A charged surface poses a chemical problem: a binder must replace the water it strips from polar groups while finding enough nonpolar surface to pack against. The target here was a flavodoxin-like domain-containing protein from an unclassified Candidatus Epulonipiscium, possibly just one domain of it. Its site combined helices rich in charged residues with a neighboring strand, and the binder was a nanobody. All structures and outcomes below were computed, and none was measured.

Target sequence: MKTLVVYYSLQGNTKKVAEIIADELGADLLEIKPIKPYSVMSALTIGKAQIKKSAAPEIQNTNVELNKYHEIIIGTPVWWFTFAPPIRAFIRKHDLSRKPIKLFCTHAGNKGTALEDLKNFIGDKNIRSTKDFYTGQKTFRPIKKDAWSTIEANVRNWVKRK

Starting nanobody: QVQLVESGGGLVQPGGSLRLSCAASGFTVSSAFMYWVRQAPGKGPEWLSHMTPSTGLAKYTDSVKGRFTISRDNAKNTLYLQMNSLKPDDTAVYYCVARQATIGSKDYWGQGTQVTVSS

Folding the sequences together gives this model.
Amino acid sequence: MKTLVVYYSLQGNTKKVAEIIADELGADLLEIKPIKPYSVMSALTIGKAQIKKSAAPEIQNTNVELNKYHEIIIGTPVWWFTFAPPIRAFIRKHDLSRKPIKLFCTHAGNKGTALEDLKNFIGDKNIRSTKDFYTGQKTFRPIKKDAWSTIEANVRNWVKRK
Amino acid sequence: QVQLVESGGGLVQPGGSLRLSCAASGFTVSSAFMYWVRQAPGKGPEWLSHMTPSTGLAKYTDSVKGRFTISRDNAKNTLYLQMNSLKPDDTAVYYCVARQATIGSKDYWGQGTQVTVSS
């Protein structure tokens, strides 16, 4: 059984969680890459406007064959209390209706409604589990390296649950 | 093109130490899952240790935990295995392996370096 982890990451925290999941499950990784990359400032401004309009950026094309995967795990940072616009772009381009799905988000202390909004956008019939991870990105500062061993344990425990 | 070149193997007495190096080209070592694997004569391959890409978290199999240390130097694009308190049972060919885990990627293996622990 093969799992695909699809994620978008601005500052690397969602990427780090996705990599731990891929290590635990032997999963493949797919990074969503906007054609025009965000900066921290454009995520706060352009990203905010996109969220308010339910809009999405252009993303790089992938040649993903979803039928090769039994399970999809989707990860997003929390932007403005919800999921990031690049995730919307990916979901619009791909049929996820026949796959078991797990959702995760990363945040600096407030997950908002990110997982609920993402579940509602995908359609909740296929969502098997959701989880938020506090990565401690207050004021855009990364957490210390040795704190990642604690986050790692939490991530591995979550994805091992059926 | 991805290449992995191991070095630092050789003959050492029991209780001795060696440091293996794996020079990588064609990718950044911090962008891949990096592994040390060994294969002793007449045995299947044994996974010893690996590091996760972005976090650099290290994991070890029980037989080497406390004796072996995996590390990487991103400036030199090199993976290391420090092997202390070597035993005759550690005699094997040691391989560096990279797993990029992207869609369509494959695992890349080095040529291996021989470690022989003998009195």

Residues are numbered sequentially along each chain, not by an antibody scheme. Initially, the binder's CDR1 and CDR2 loops faced the target helices, where Ser54 hydrogen-bonded to target Glu19 and His50 to target Asp23. CDR3 reached toward target Leu29 and Val64.

## Variant 1: three smaller side chains

With S54A+L57V+T102A, predicted binding fell sharply. Binder Ser54 had hydrogen-bonded to target Glu19 through both side chain and backbone, Leu57 had rested on target Glu152, and Thr102 had only grazed target Leu29. The variant could not be placed reliably. Losing the serine hydroxyl was a plausible cause, though the mutations were not separated.

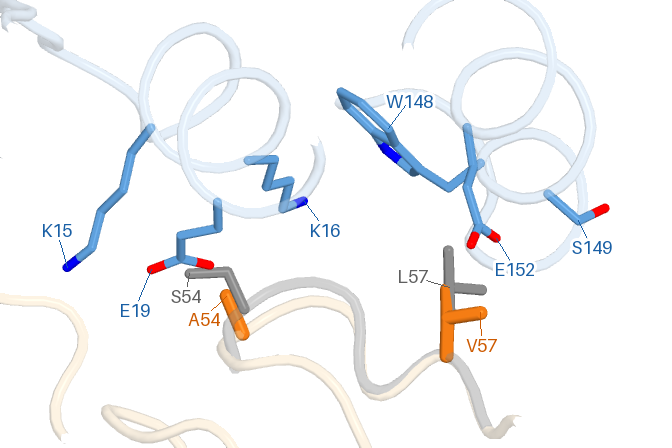
S54A and L57V on the earlier pose near target Lys16, Glu19 and Glu152, with old side chains gray, new ones orange and target residues blue. The close-ups each come from a single predicted structure, whose polar contacts are dashed; a bond that most other predictions lack is treated as absent in the text.

## Variant 2: two threonines and an alanine

Modeling T52K+T55V+A101M suggested greatly impaired binding. Binder Thr52 had contacted target Asp23, Thr55 had lain against target Lys16 and Trp148, and Ala101 had made a backbone hydrogen bond with target Leu29. Lysine near an aspartate might look attractive, but no dependable complex emerged in which to check for a salt bridge.

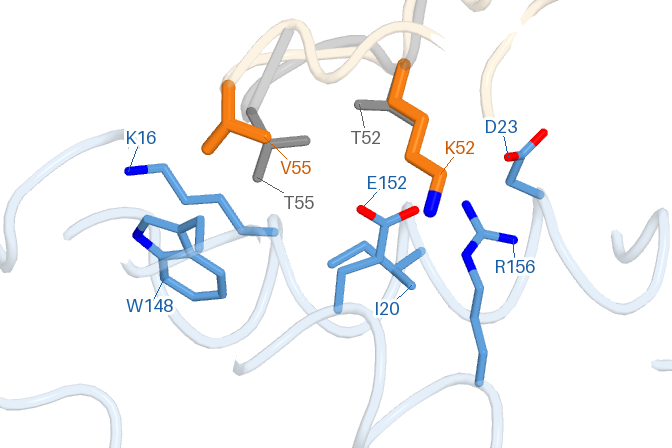
T55V and T52K on the earlier pose, near target Lys16, Asp23 and Trp148.

## Variant 3: an indole in CDR2

Predicted affinity for the S54W variant dropped steeply. Binder Ser54 had fitted against target Lys16 while bonding to Glu19, and with tryptophan the binding geometry became uncertain. The large indole probably could not occupy that space or reproduce the hydroxyl's bond.

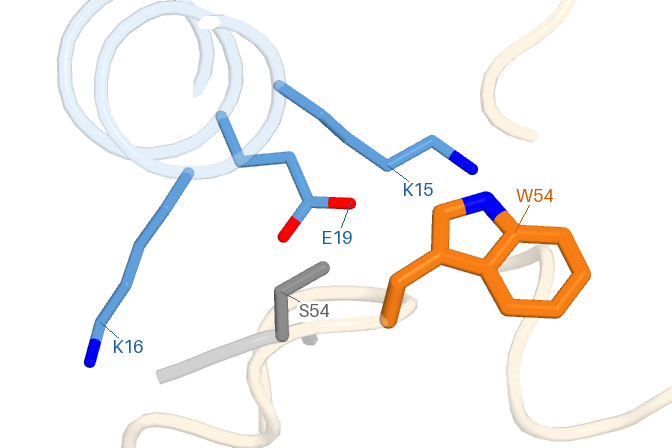
S54W beside target Lys15, Lys16 and Glu19.

## Variant 4: all three loops

Y35K+S54I+R99N was a probable major impairment. Binder Tyr35 had been only marginally in contact with target Asp23, but Arg99 had hydrogen-bonded to the backbone of target Ala22 and Ala27. Asparagine has less reach, and isoleucine lacks the hydroxyl that Ser54 offered target Glu19. Either could explain why no convincing arrangement was found.

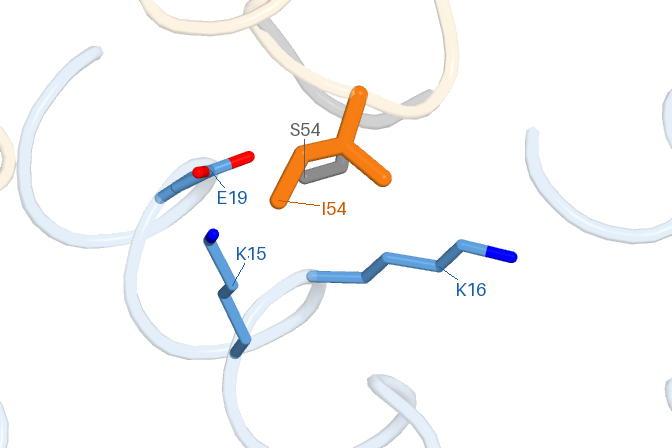
S54I on the earlier pose, beside target Lys15, Lys16 and Glu19.

## Variant 5: branched hydrocarbons

The binder bearing P53I+S54V+R99V was predicted to engage the target far less tightly than the best design so far, still the starting nanobody. Binder Pro53 and Ser54 had met target Glu19, and Arg99 the target backbone. The replacements had no side-chain hydrogen-bond donors, which may be why the complex was left poorly defined.

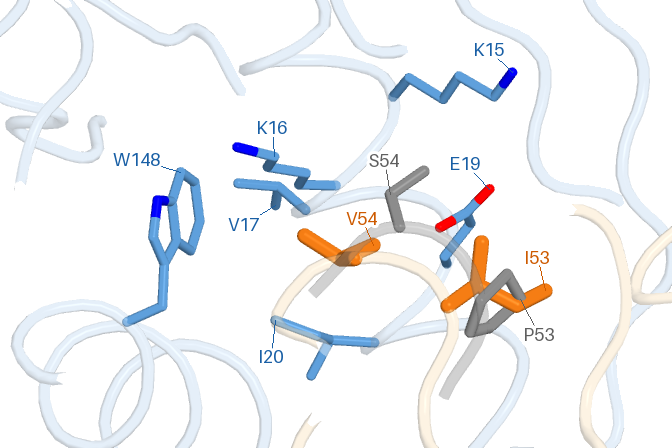
S54V and P53I on the earlier pose, near target Lys16, Glu19 and Ile20.

## Variant 6: leucine at the strand

For A101L, the computed verdict was worse. The CDR3 leucine packed against target Glu19 as well as Leu29, but the alanine's backbone hydrogen bond to Leu29 disappeared. So did the salt bridge from binder Lys59 to target Glu152, and the contacts of binder Phe33 and Arg99 with target Ala22. In this setting, extra bulk seemed to shift the interface.

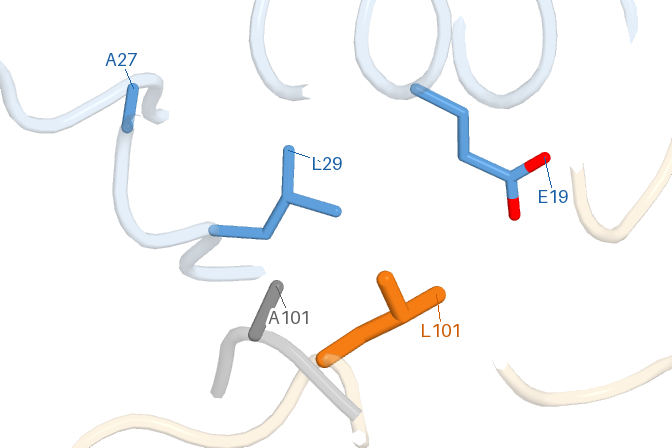
A101L with target Glu19, Ala27 and Leu29.

## Variant 7: proline in CDR3

With I103P, predicted binding rose, and this became the best design so far. Binder Ile103 had touched target Leu4, Leu30 and Val64, whereas proline kept only Val64. Binder Phe33 gained contact with target Leu29 as Ala101 stopped packing there, and the Lys59 salt bridge was lost. These contacts do not explain the gain; proline may have helped by restricting the loop's shape.

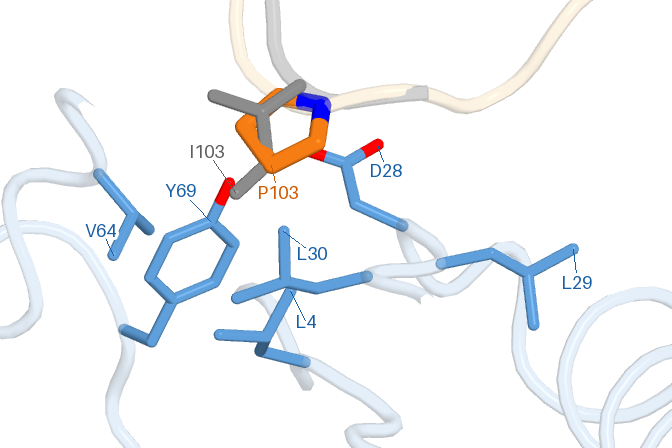
I103P with target Leu4, Leu30 and Val64.

## Variant 8: redistributing charge

Modeling F33K+P53H+R99L indicated much weaker binding. The ring of binder Phe33 had covered target Glu19, Ala22, Asp23 and Leu29, with Pro53 also against Glu19. No trustworthy pose remained. Despite the nearby acids, lysine may have been a poor substitute for a flat ring, though Arg99's hydrogen bonds were removed at the same time.

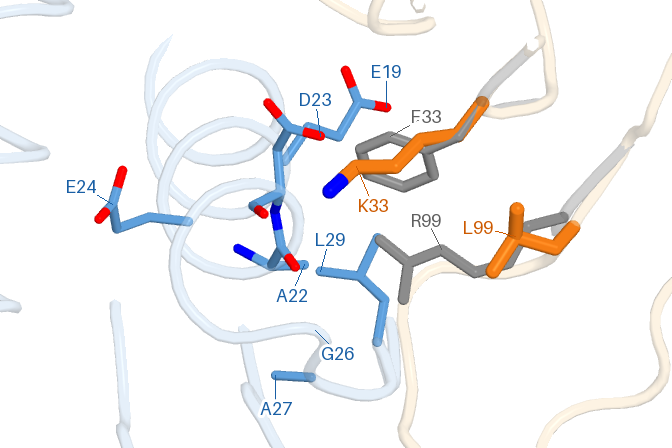
F33K and R99L on the earlier pose, near target Glu19, Ala22, Asp23 and Ala27.

## Variant 9: three leucines

Predicted affinity for T52L+Q100L+A101L went up, and all three mutations were carried forward. Binder Leu52 kept threonine's contact with target Asp23 and also reached Ile20, a suitably nonpolar partner. Position 100 made no persistent contact before or after, and Leu101 this time preserved the backbone bond to target Leu29. The Lys59 salt bridge returned, while binder Phe33 lost target Ala22 and Arg99 lost target Ala27. Leu52 was a plausible contributor, but was never tested alone.

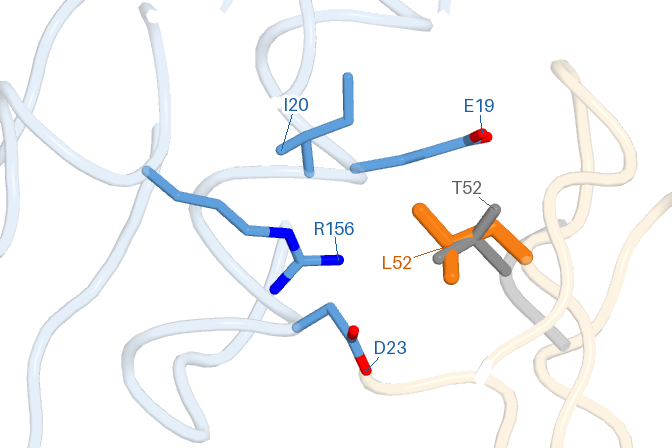
T52L among target Glu19, Ile20, Asp23 and Arg156.

## Variant 10: replacing the CDR2 proline

P53I was a probable large setback. Like proline, the binder's isoleucine lay against target Glu19. Binder Phe33 lost target Leu29, but Leu101 gained packing there, and Arg99 picked up target Gly26 and Ala27. The contacts hardly account for such a decline. Proline's ring may have been shaping the turn that presented Ser54.

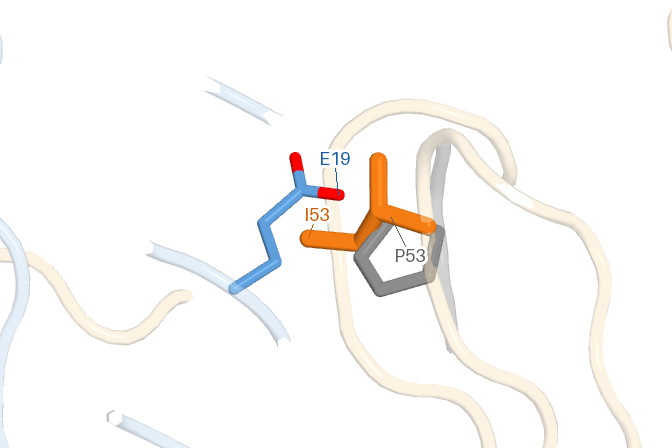
P53I against target Glu19.

## Variant 11: a leucine isomer

The binder bearing L101I was expected to bind less tightly than the best design so far. Isoleucine packed on target Leu29 but lost the backbone hydrogen bond to it, although binder Arg99 regained its bond to target Ala27. Branching next to the main chain may have hindered the approach to the strand.

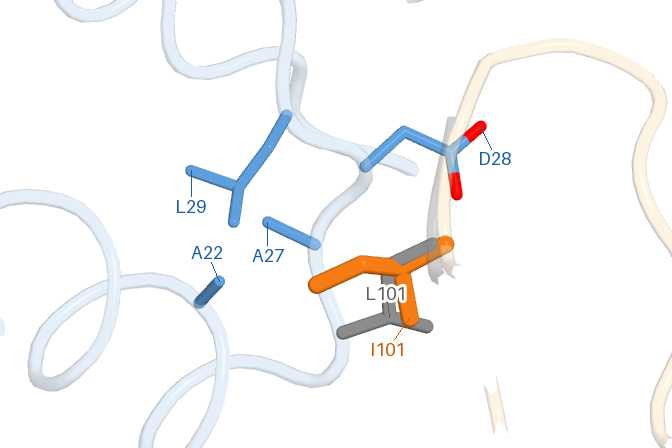
L101I beside target Ala27, Asp28 and Leu29.

## Variant 12: charged substitutions

For L57E+K59R+P103R, the computed verdict was far worse. Binder Leu57 and Lys59 had both met target Glu152, and Pro103 had touched target Val64. The model did not settle on a credible complex. Glutamate beside glutamate could repel, as could arginine near target Arg156, and arginine seemed ill suited to Val64.

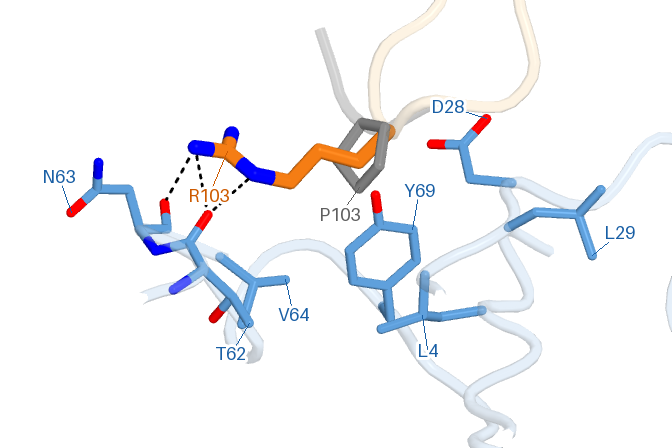
P103R near target Leu4, Asp28, Val64 and Tyr69.

## Variant 13: CDR1 and CDR3 together

With F33N+L101I+P103R, predicted binding dropped heavily, leaving no reliable placement. Asparagine was probably too small to cover target Glu19, Asp23 and Leu29 as binder Phe33 had. Isoleucine at 101 had already fared worse alone, and arginine again replaced the proline facing target Val64, so the blame could not be apportioned.

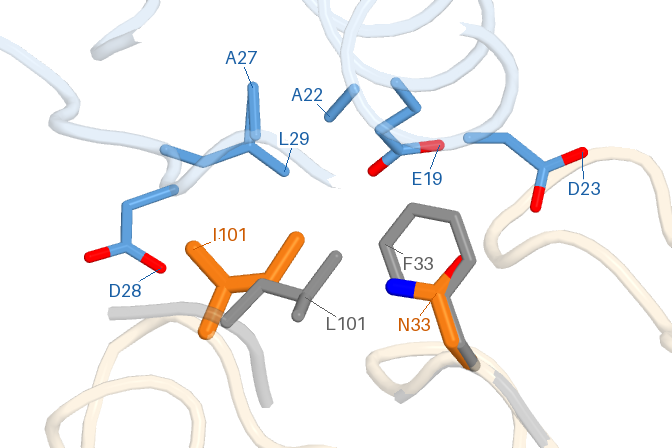
L101I and F33N on the earlier pose, near target Glu19, Asp23 and Leu29.

## Variant 14: alanine revisited

Modeling T28S+A58T+L101A pointed to enhanced binding, and this became the best design so far. Binder positions 28 and 58 had no lasting target contact in either form. Ala101 both hydrogen-bonded to and packed against target Leu29, while binder Arg99 recovered its bonds to target Ala22 and Ala27 and its packing on Gly26. The small methyl group may have let CDR3 settle closer, though the other mutations could have contributed indirectly.

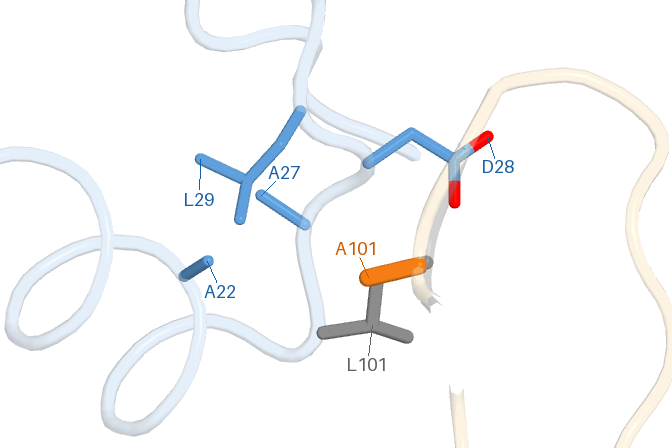
L101A with target Ala22, Ala27 and Leu29.

## Variant 15: an amide for a hydroxyl

Predicted affinity for the S54N variant fell dramatically. Binder Ser54's contacts with target Lys16 and Glu19 gave way to an unresolved interface. Asparagine can also donate hydrogen bonds, so polarity alone appeared insufficient: serine's size and geometry probably mattered too.

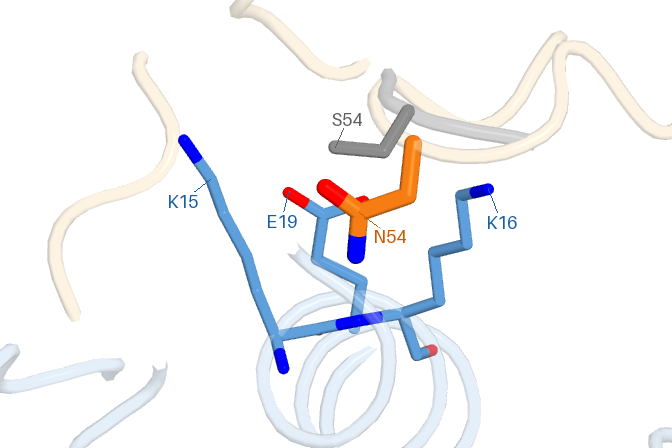
S54N on the earlier pose, beside target Lys15, Lys16 and Glu19.

## What the predictions favored

Variant 14 was the best overall, with a confidently modeled interface and much better predicted binding than the start. It carried T28S+T52L+A58T+Q100L+I103P.

Final nanobody: QVQLVESGGGLVQPGGSLRLSCAASGFSVSSAFMYWVRQAPGKGPEWLSHMLPSTGLTKYTDSVKGRFTISRDNAKNTLYLQMNSLKPDDTAVYYCVARLATPGSKDYWGQGTQVTVSS

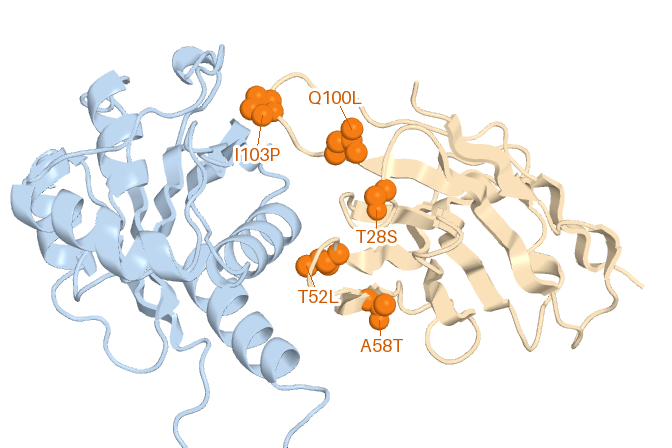
The final complex, with the target pale blue, the binder pale orange and side chains that differ from the start as orange spheres.

Along the helices, the predictions favored binder Pro53 followed by the small hydroxyl of Ser54 at target Glu19; every variant replacing either fared much worse. Around them, binder Phe33 supplied a broad ring and Leu52 a nonpolar contact with target Ile20. His50 bonded to target Asp23 and Lys59 paired with target Glu152, although that salt bridge was not needed for every gain.

At the strand, the preferred arrangement was a long donor, binder Arg99, reaching the target backbone, a small Ala101 bonded to target Leu29, and Pro103 against target Val64. Support for Phe33, Leu52 and Arg99 came only from contacts and combined mutations. The predictions argued against enlarging Ser54, adding side-chain packing at 101 at the expense of its backbone bond, and assuming that more charge would suit a charged site.